Interviewer: What is the target?

Designer: A DUF4178 domain-containing protein from unclassified Candidatus Riflebacteria, possibly just one domain of it.

Interviewer: The target sequence is: MPVNLTCPSCGNIINQVTRSPQIVVCSACNSTHILNSGRLEDVGKSAILTEYPSIFELYKSYRHKDWKFTPVGRVRYDYGDGFWDEWYVRSDGGKESWVSVDEGEIAIEALAHKNIQVPPFDEINVGGTLMINRIKMTVIEKNSCTMIGAQGELPFKIVPNDTYNYIDLLGPRRVSFTIEYQGDVIDCYKGVWIDPFDITKA

Our starting nanobody, numbered sequentially rather than by an antibody scheme, is: QVQLVESGGGLVQPGGRLRLSCAASGFTGKIRAMQWYRQSPGTERELVAAIFSRGGSTDYGDSVKGRFTISRDNAKTTVYLEMNSLKPEDTATYYCSAYNEFELYWGRGTQVTVSS

Computed backbone of the complex, before any changes:
């Protein structure tokens, strides 16, 4: 059940906070907070994202086919000549996933493997191979990005302006994965591209 | 439909220069990466160079670092490979590839021959 919390840095009321997030960003002052047992503890600031509208709004419900979801957090990554957003979404029953938005292209991203066993980022080469789910996957991209801002609730600790490494993989029968290196956490996500015109407000 | 068309291959003397081009058409959405691979008869296809839309970052195969340069036009639909200080070992069919979602596309290839 969502609750309202008071930002300890500026006094702003942070509306509709759920009980599961590790990080909450105040929309008024951009202070980043850790949520511990219903209390906010300030850990820094994030860049303001209000100048960059999206097709999604925090705490508004949307539908794709039979899947209803509510964005509760947003992270913006910069890659030099552009950016993309990762929307942290919650569906009925409290299940959590991500929706990426990159220049009008939208993907639903689901965790496939938590803490996957793979080589260190520096040992992976484009054109090389990795085995995932006993499938030979080809590394097609190796890159990094900078987190430049966040809004709402996030399920992991992130340091503003930190750089995150990722690799994209393709396999037979159009199987695709992304491996994200975020500190000691190495997670593997499967992406499904969707038509933005199939998304409606719920 | 997606098309990748290579050009610029040919016969060149050792130490010479060539510039390959690859024009992409028919893509919907953003081209995530464009790449050059090469293959000689009896060998596996190997990465030569890659350029990524995010950050404009590049990657090179070890045997071509410092001699080859990948670049792209401002519209991000044409990729180039500047090949300098060519060696007989660079003789191969050079293939363009591009990735835009879950799909990896290949061109038909262009032959580069460096005669000894």
């Amino acid at each position: 059940m969502p609750v309202n919390l008071t930002c300890p840095s500026c006094g702003n009321i942070i509306n509709q906070v759920t009980r599961s997030p590790q990080i909450v960003v105040c929309s008024a002052c951009n202070s980043t907070h850790i949520l511990n047992s219903g209390r906010l503890e300030d850990v820094g600031k994030s860049a303001i994202l209000t100048e960059y509208p999206s097709i999604f709004e925090l705490y508004k419900s949307y539908r794709h086919k039979d899947w209803k979801f509510t964005p509760v957090g947003r992270v913006r990554y910069d890659y030099g000549d552009g950016f993309w957003d990762e929307w942290y979404v919650r569906s009925d029953g409290g299940k959590e996933s991500w929706v990426s938005v990159d220049e009008g292209e939208i993907a639903i991203e689901a965790l496939a493997h938590k803490n996957i066993q793979v080589p260190p980022f520096d040992e992976i080469n484009v054109g090389g191979t990795l085995m995932i789910n006993r499938i030979k996957m080809t590394v097609i991209e190796k890159n990094s990005c900078t987190m430049i801002g966040a809004q709402g609730e996030l399920p992991f600790k992130i340091v503003p302006n930190d750089t995150y490494n990722y690799i994209d993989l393709l396999g037979p029968r159009r199987v695709s994965f992304t491996i994200e290196y975020q500190g000691d956490v190495i997670d593997c996500y499967k992406g499904v591209w969707i038509d933005p015109f199939d998304i409606t407000k719920a | 439909q997606v098309q990748l068309v290579e050009s610029g291959g040919g016969l060149v003397q050792p130490g010479g220069r060539l510039r390959l081009s690859c024009a992409a058409s028919g893509f919907t959405g953003k081209i995530r990466a464009m790449q050059w691979y090469r293959q000689s008869p009896g060998t596996e296809r190997e990465l030569v160079a890659a350029i990524f839309s995010r950050g404009g970052s590049t990657d090179y195969g070890d045997s071509v670092k410092g001699r080859f340069t990948i670049s792209r036009d401002n519209a991000k639909t044409t990729v180039y490979l500047e090949m300098n200080s060519l060696k007989p070992e660079d003789t191969a069919t050079y293939y363009c590839s591009a990735y835009n979602e879950f799909e990896l596309y290949w061109g038909r290839g262009t032959q580069v021959t460096v005669s000894s």

Where is the site?

Designer: Mostly on strands, where the target's Ile140, Leu170 and Trp193 lie among acidic residues such as Asp102, Glu105 and Glu141. All structures and outcomes here are computed, not measured.

Interviewer: Take Gly55→Ser in CDR2 with Phe102→Leu in CDR3. The glycine grazes the target's Tyr79 and Asp81, and the phenylalanine rests on its Trp193. Is predicted binding weaker or stronger?

Designer: Weaker. The mutant has no reliable placement, and neither edit can be blamed individually.

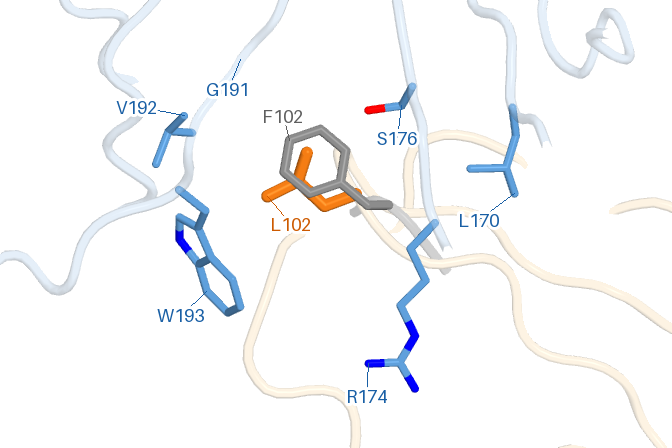
Phe102→Leu near the target's Arg174 and Trp193, with the old side chain gray, the new one orange and target residues blue. These views use one predicted model apiece and draw its polar contacts as dashes; a bond that most other predictions lack is treated as absent in the text.

Interviewer: Consider Gly29→His in CDR1 with Phe52→Tyr in CDR2. Gly29 brushes the target's Glu105, while Phe52 lies against its Val126 and Glu141. How is computed favourability affected?

Designer: It goes down. The binding geometry is uncertain, and either edit could be responsible.

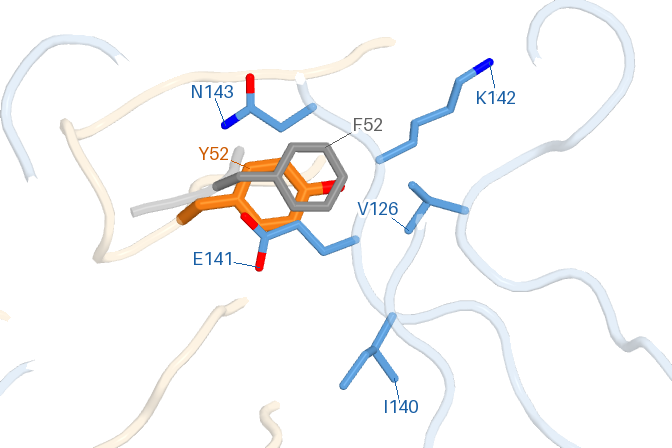
Phe52→Tyr near the target's Val126 and Glu141.

Interviewer: With Phe52→His alone, at that same contact, should we expect improvement?

Designer: No, expect a decline. No clear arrangement emerges; perhaps the smaller, more polar ring covers the target's Val126 poorly.

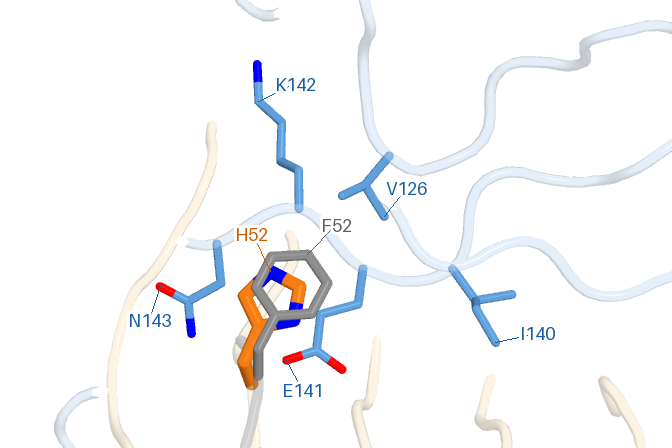
Phe52→His near the target's Val126 and Glu141.

Interviewer: Is predicted binding gained or reduced with Phe102→Met, replacing the ring against the target's Trp193?

Designer: Gained. Methionine keeps that contact and also reaches the target's Arg174, probably helped by its flexibility. This becomes the working design.

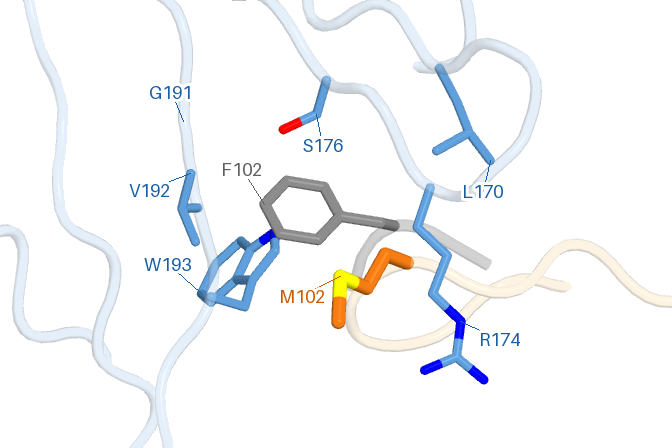
Phe102→Met near the target's Arg174 and Trp193.

Interviewer: In that design, Phe52 still meets the target's Val126 and Glu141. Is Phe52→His modelled as weaker or stronger here?

Designer: Weaker, with no trustworthy placement. The binder's Met102 doesn't change the verdict on histidine.

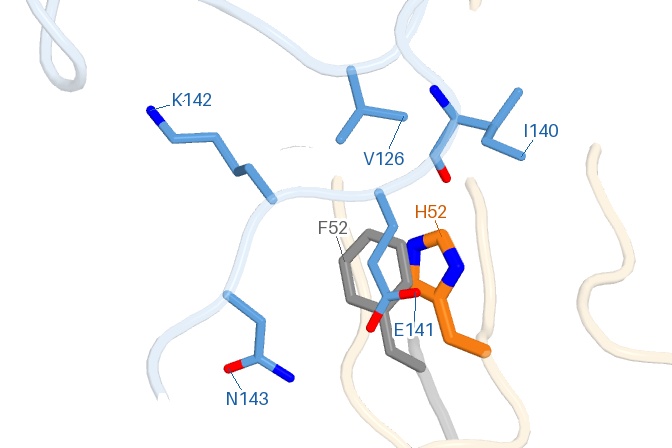
Phe52→His beside the target's Val126, Ile140 and Glu141.

Interviewer: CDR1's Arg32 now forms salt bridges with the target's Glu141 and Asp168, and CDR2's Ser57 hydrogen-bonds to its Asn143. What do Arg32→Ser and Ser57→Leu together do to predicted favourability?

Designer: It falls sharply, and the docking is unresolved. Neither replacement can keep those side-chain interactions, but their effects can't be separated.

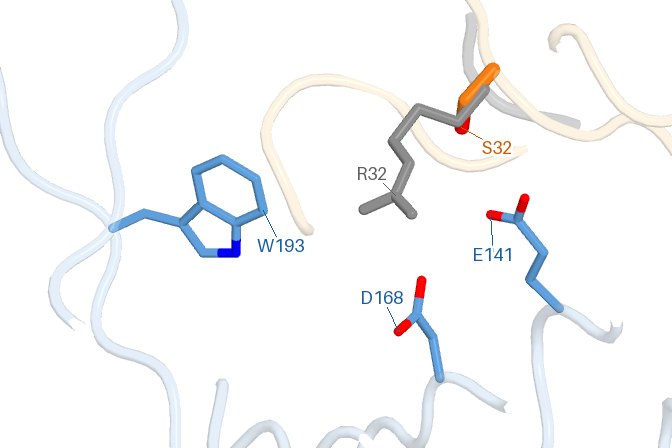
Arg32→Ser near the target's Glu141 and Asp168, with the mutant laid onto the earlier design's pose.

Interviewer: Should we expect improvement from Phe52→Tyr by itself, against the target's Val126 and Glu141?

Designer: No, expect a decline, again without a dependable structure. Tyrosine and histidine both add polarity, which suggests this spot prefers a nonpolar ring.

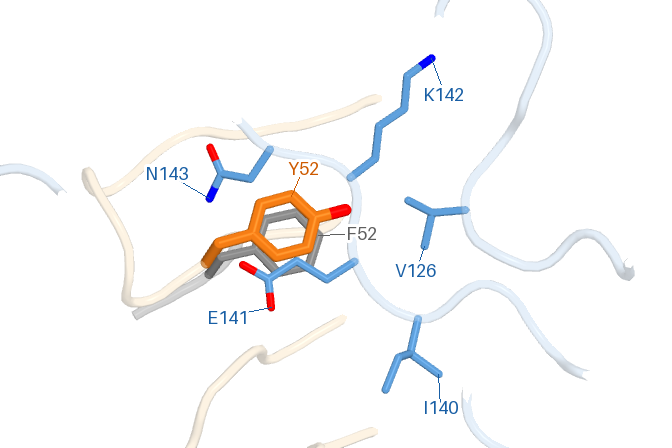
Phe52→Tyr beside the target's Val126, Ile140 and Glu141.

Interviewer: Now Ser57→Lys with Glu101→Ser. Ser57 bonds to the target's Asn143, and CDR3's Glu101 sits near its Glu105. Is computed binding gained or reduced?

Designer: Gained. Lys57 leans on the target's Asn143. Ser101 hydrogen-bonds to the target's Glu105 and nestles against its Trp193, with a backbone hydrogen bond there too. Relieving repulsion between the glutamates plausibly helps, though the edits aren't tested apart. Both join the working design.

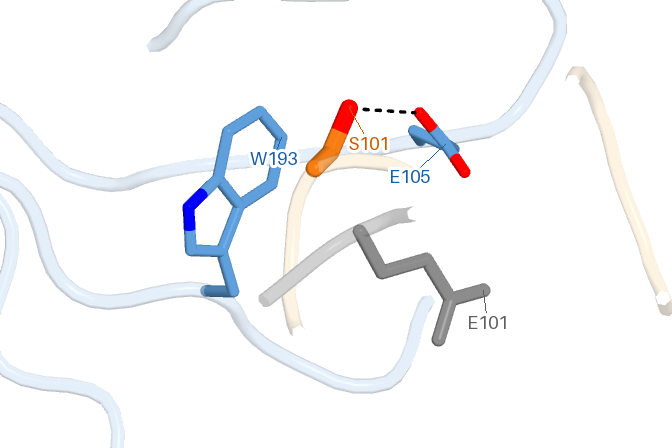
Glu101→Ser near the target's Glu105 and Trp193.

Interviewer: Met102 currently rests on the target's Trp193. With Met102→Phe, is the prediction weaker or stronger?

Designer: Weaker. Phenylalanine touches both Arg174 and Trp193 on the target, so the contacts don't explain it. Methionine stays.

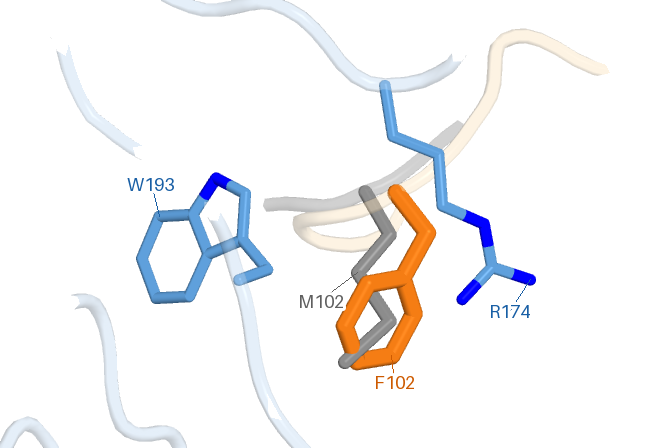
Met102→Phe near the target's Arg174 and Trp193.

Interviewer: CDR3's Tyr99 covers the target's Ile140 and Leu170. How does Tyr99→Glu affect modelled favourability?

Designer: It drops steeply, leaving no credible placement. Trading an aromatic ring for a charge against hydrophobic side chains is probably costly.

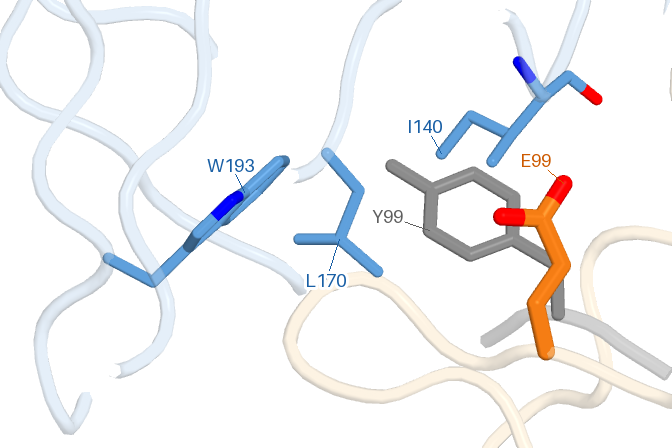
Tyr99→Glu near the target's Ile140 and Leu170.

Interviewer: Take Phe52→His with Ser53→Gly. Phe52 contacts the target's Val126 and Glu141, while Ser53 skims its Tyr79 and Asp81. Should we expect improvement?

Designer: No, expect a large decline. His52 keeps the target's Glu141 but loses Val126, and Gly53 makes no consistent contact. The binder's Gln35 also loses its hydrogen bond to the target's Ile140 backbone. Poorer hydrophobic packing may contribute, but glycine's share is unknown.

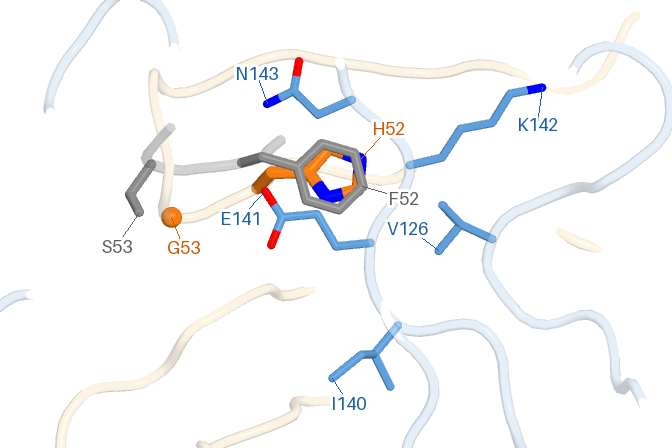
Phe52→His and Ser53→Gly, with the target's Val126 and Glu141.

Interviewer: Arg32 pairs with the target's Glu141 and Asp168. Is predicted binding gained or reduced with Arg32→Tyr?

Designer: Greatly reduced. Tyrosine settles against the target's Glu105 and Trp193, which apparently can't compensate for the salt bridges. Serine, in the earlier double mutant, also lacks the positive charge.

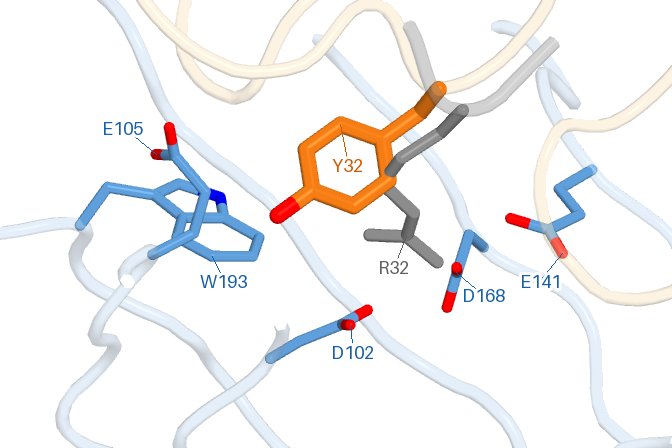
Arg32→Tyr among the target's Glu105, Glu141, Asp168 and Trp193.

Interviewer: What about Gln35→Val, at the end of CDR1, where glutamine bonds to the target's Ile140 backbone? Weaker or stronger in the prediction?

Designer: Neither; it's about the same. Valine meets the target's Val126, and the binder's Arg32 picks up contact with its Trp193. That packing may offset the lost bond. The working design keeps glutamine.

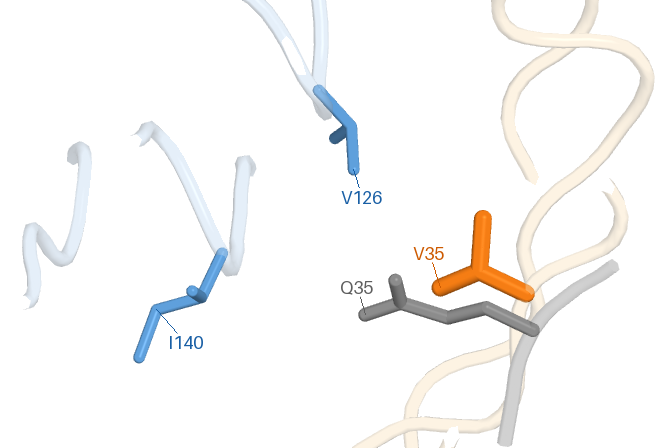
Gln35→Val near the target's Val126 and Ile140.

Interviewer: CDR2's Arg54 lies against the target's Tyr79 and Trp84, forms a salt bridge with Asp102, and hydrogen-bonds to Tyr166 and, through backbone, Asn143. How does Arg54→Lys affect computed favourability?

Designer: It goes far down. Lysine retains only the contact with the target's Tyr79. Charge alone seems insufficient: arginine's flat guanidinium group can lie against rings while donating hydrogen bonds in several directions.

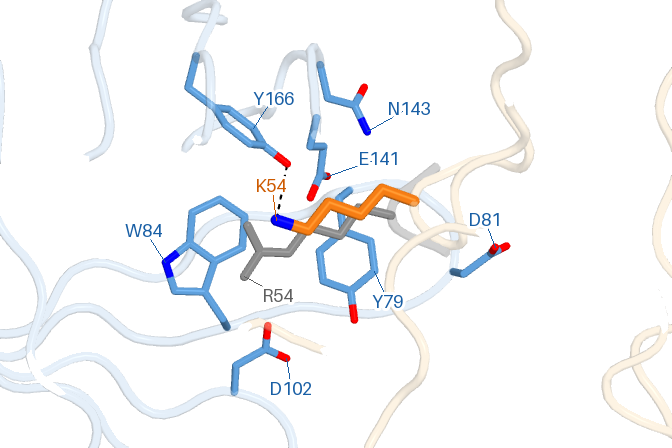
Arg54→Lys among the target's Tyr79, Trp84, Asp102 and Tyr166.

Interviewer: CDR3's Asn100 only brushes the target's Glu105. With Asn100→Gln, should we expect improvement?

Designer: Yes, a large improvement is expected, and we keep it. Glutamine's own contact stays marginal, but others shift. The binder's Lys57 bonds to the target's Lys142 backbone, the binder's Asp59 meets Val126, and its Ser101 makes a backbone hydrogen bond with Glu105 instead of Trp193. The binder's Gln35 loses its bond to the target's Ile140, and its Tyr37 leaves Gly127. The nanobody may sit better overall, but these contacts don't clearly explain so large a gain.

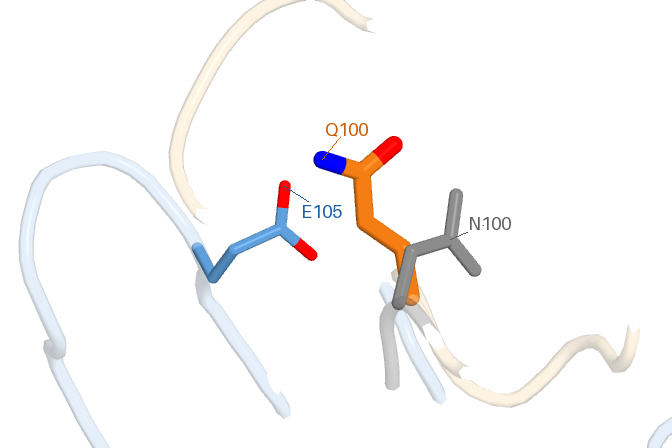
Asn100→Gln near the target's Glu105.

Interviewer: Which design is best overall?

Designer: The one carrying Ser57→Lys, Asn100→Gln, Glu101→Ser and Phe102→Met. It is predicted to bind far better than the start, with a confidently modelled interface.

Its sequence is: QVQLVESGGGLVQPGGRLRLSCAASGFTGKIRAMQWYRQSPGTERELVAAIFSRGGKTDYGDSVKGRFTISRDNAKTTVYLEMNSLKPEDTATYYCSAYQSMELYWGRGTQVTVSS

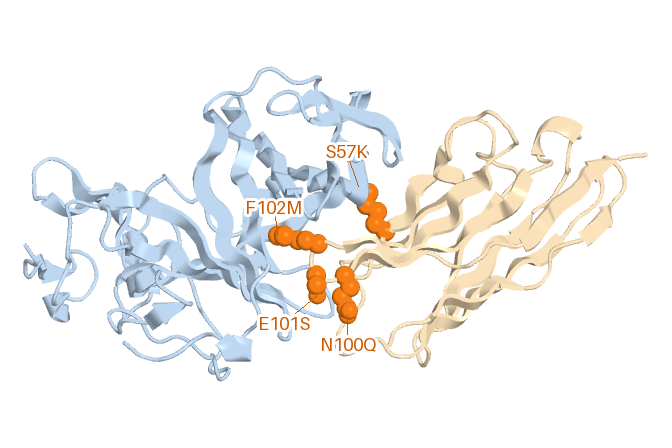
The final complex, with the target pale blue, the binder pale orange and side chains that differ from the start as orange spheres.

Interviewer: So what does this target want from a binder?

Designer: The predictions favor arginine at binder positions 32 and 54, the first facing the target's Glu141 and Asp168, the second its Asp102 and nearby aromatic rings. They favor the binder's Phe52 over the target's Val126, and its Tyr99 over Ile140 and Leu170.

Elsewhere in CDR3, they prefer Gln100 and a flexible Met102, which ends up against the target's Ser176, Gly191, Val192 and Trp193. A small, neutral Ser101 beside the target's Glu105 is favored together with the binder's Lys57. Binder position 35 tolerates valine, at least before the Asn100→Gln edit.

They argue against more polar rings at binder position 52, glutamate at 99, giving up the charge at 32, and treating lysine as a substitute for arginine at 54.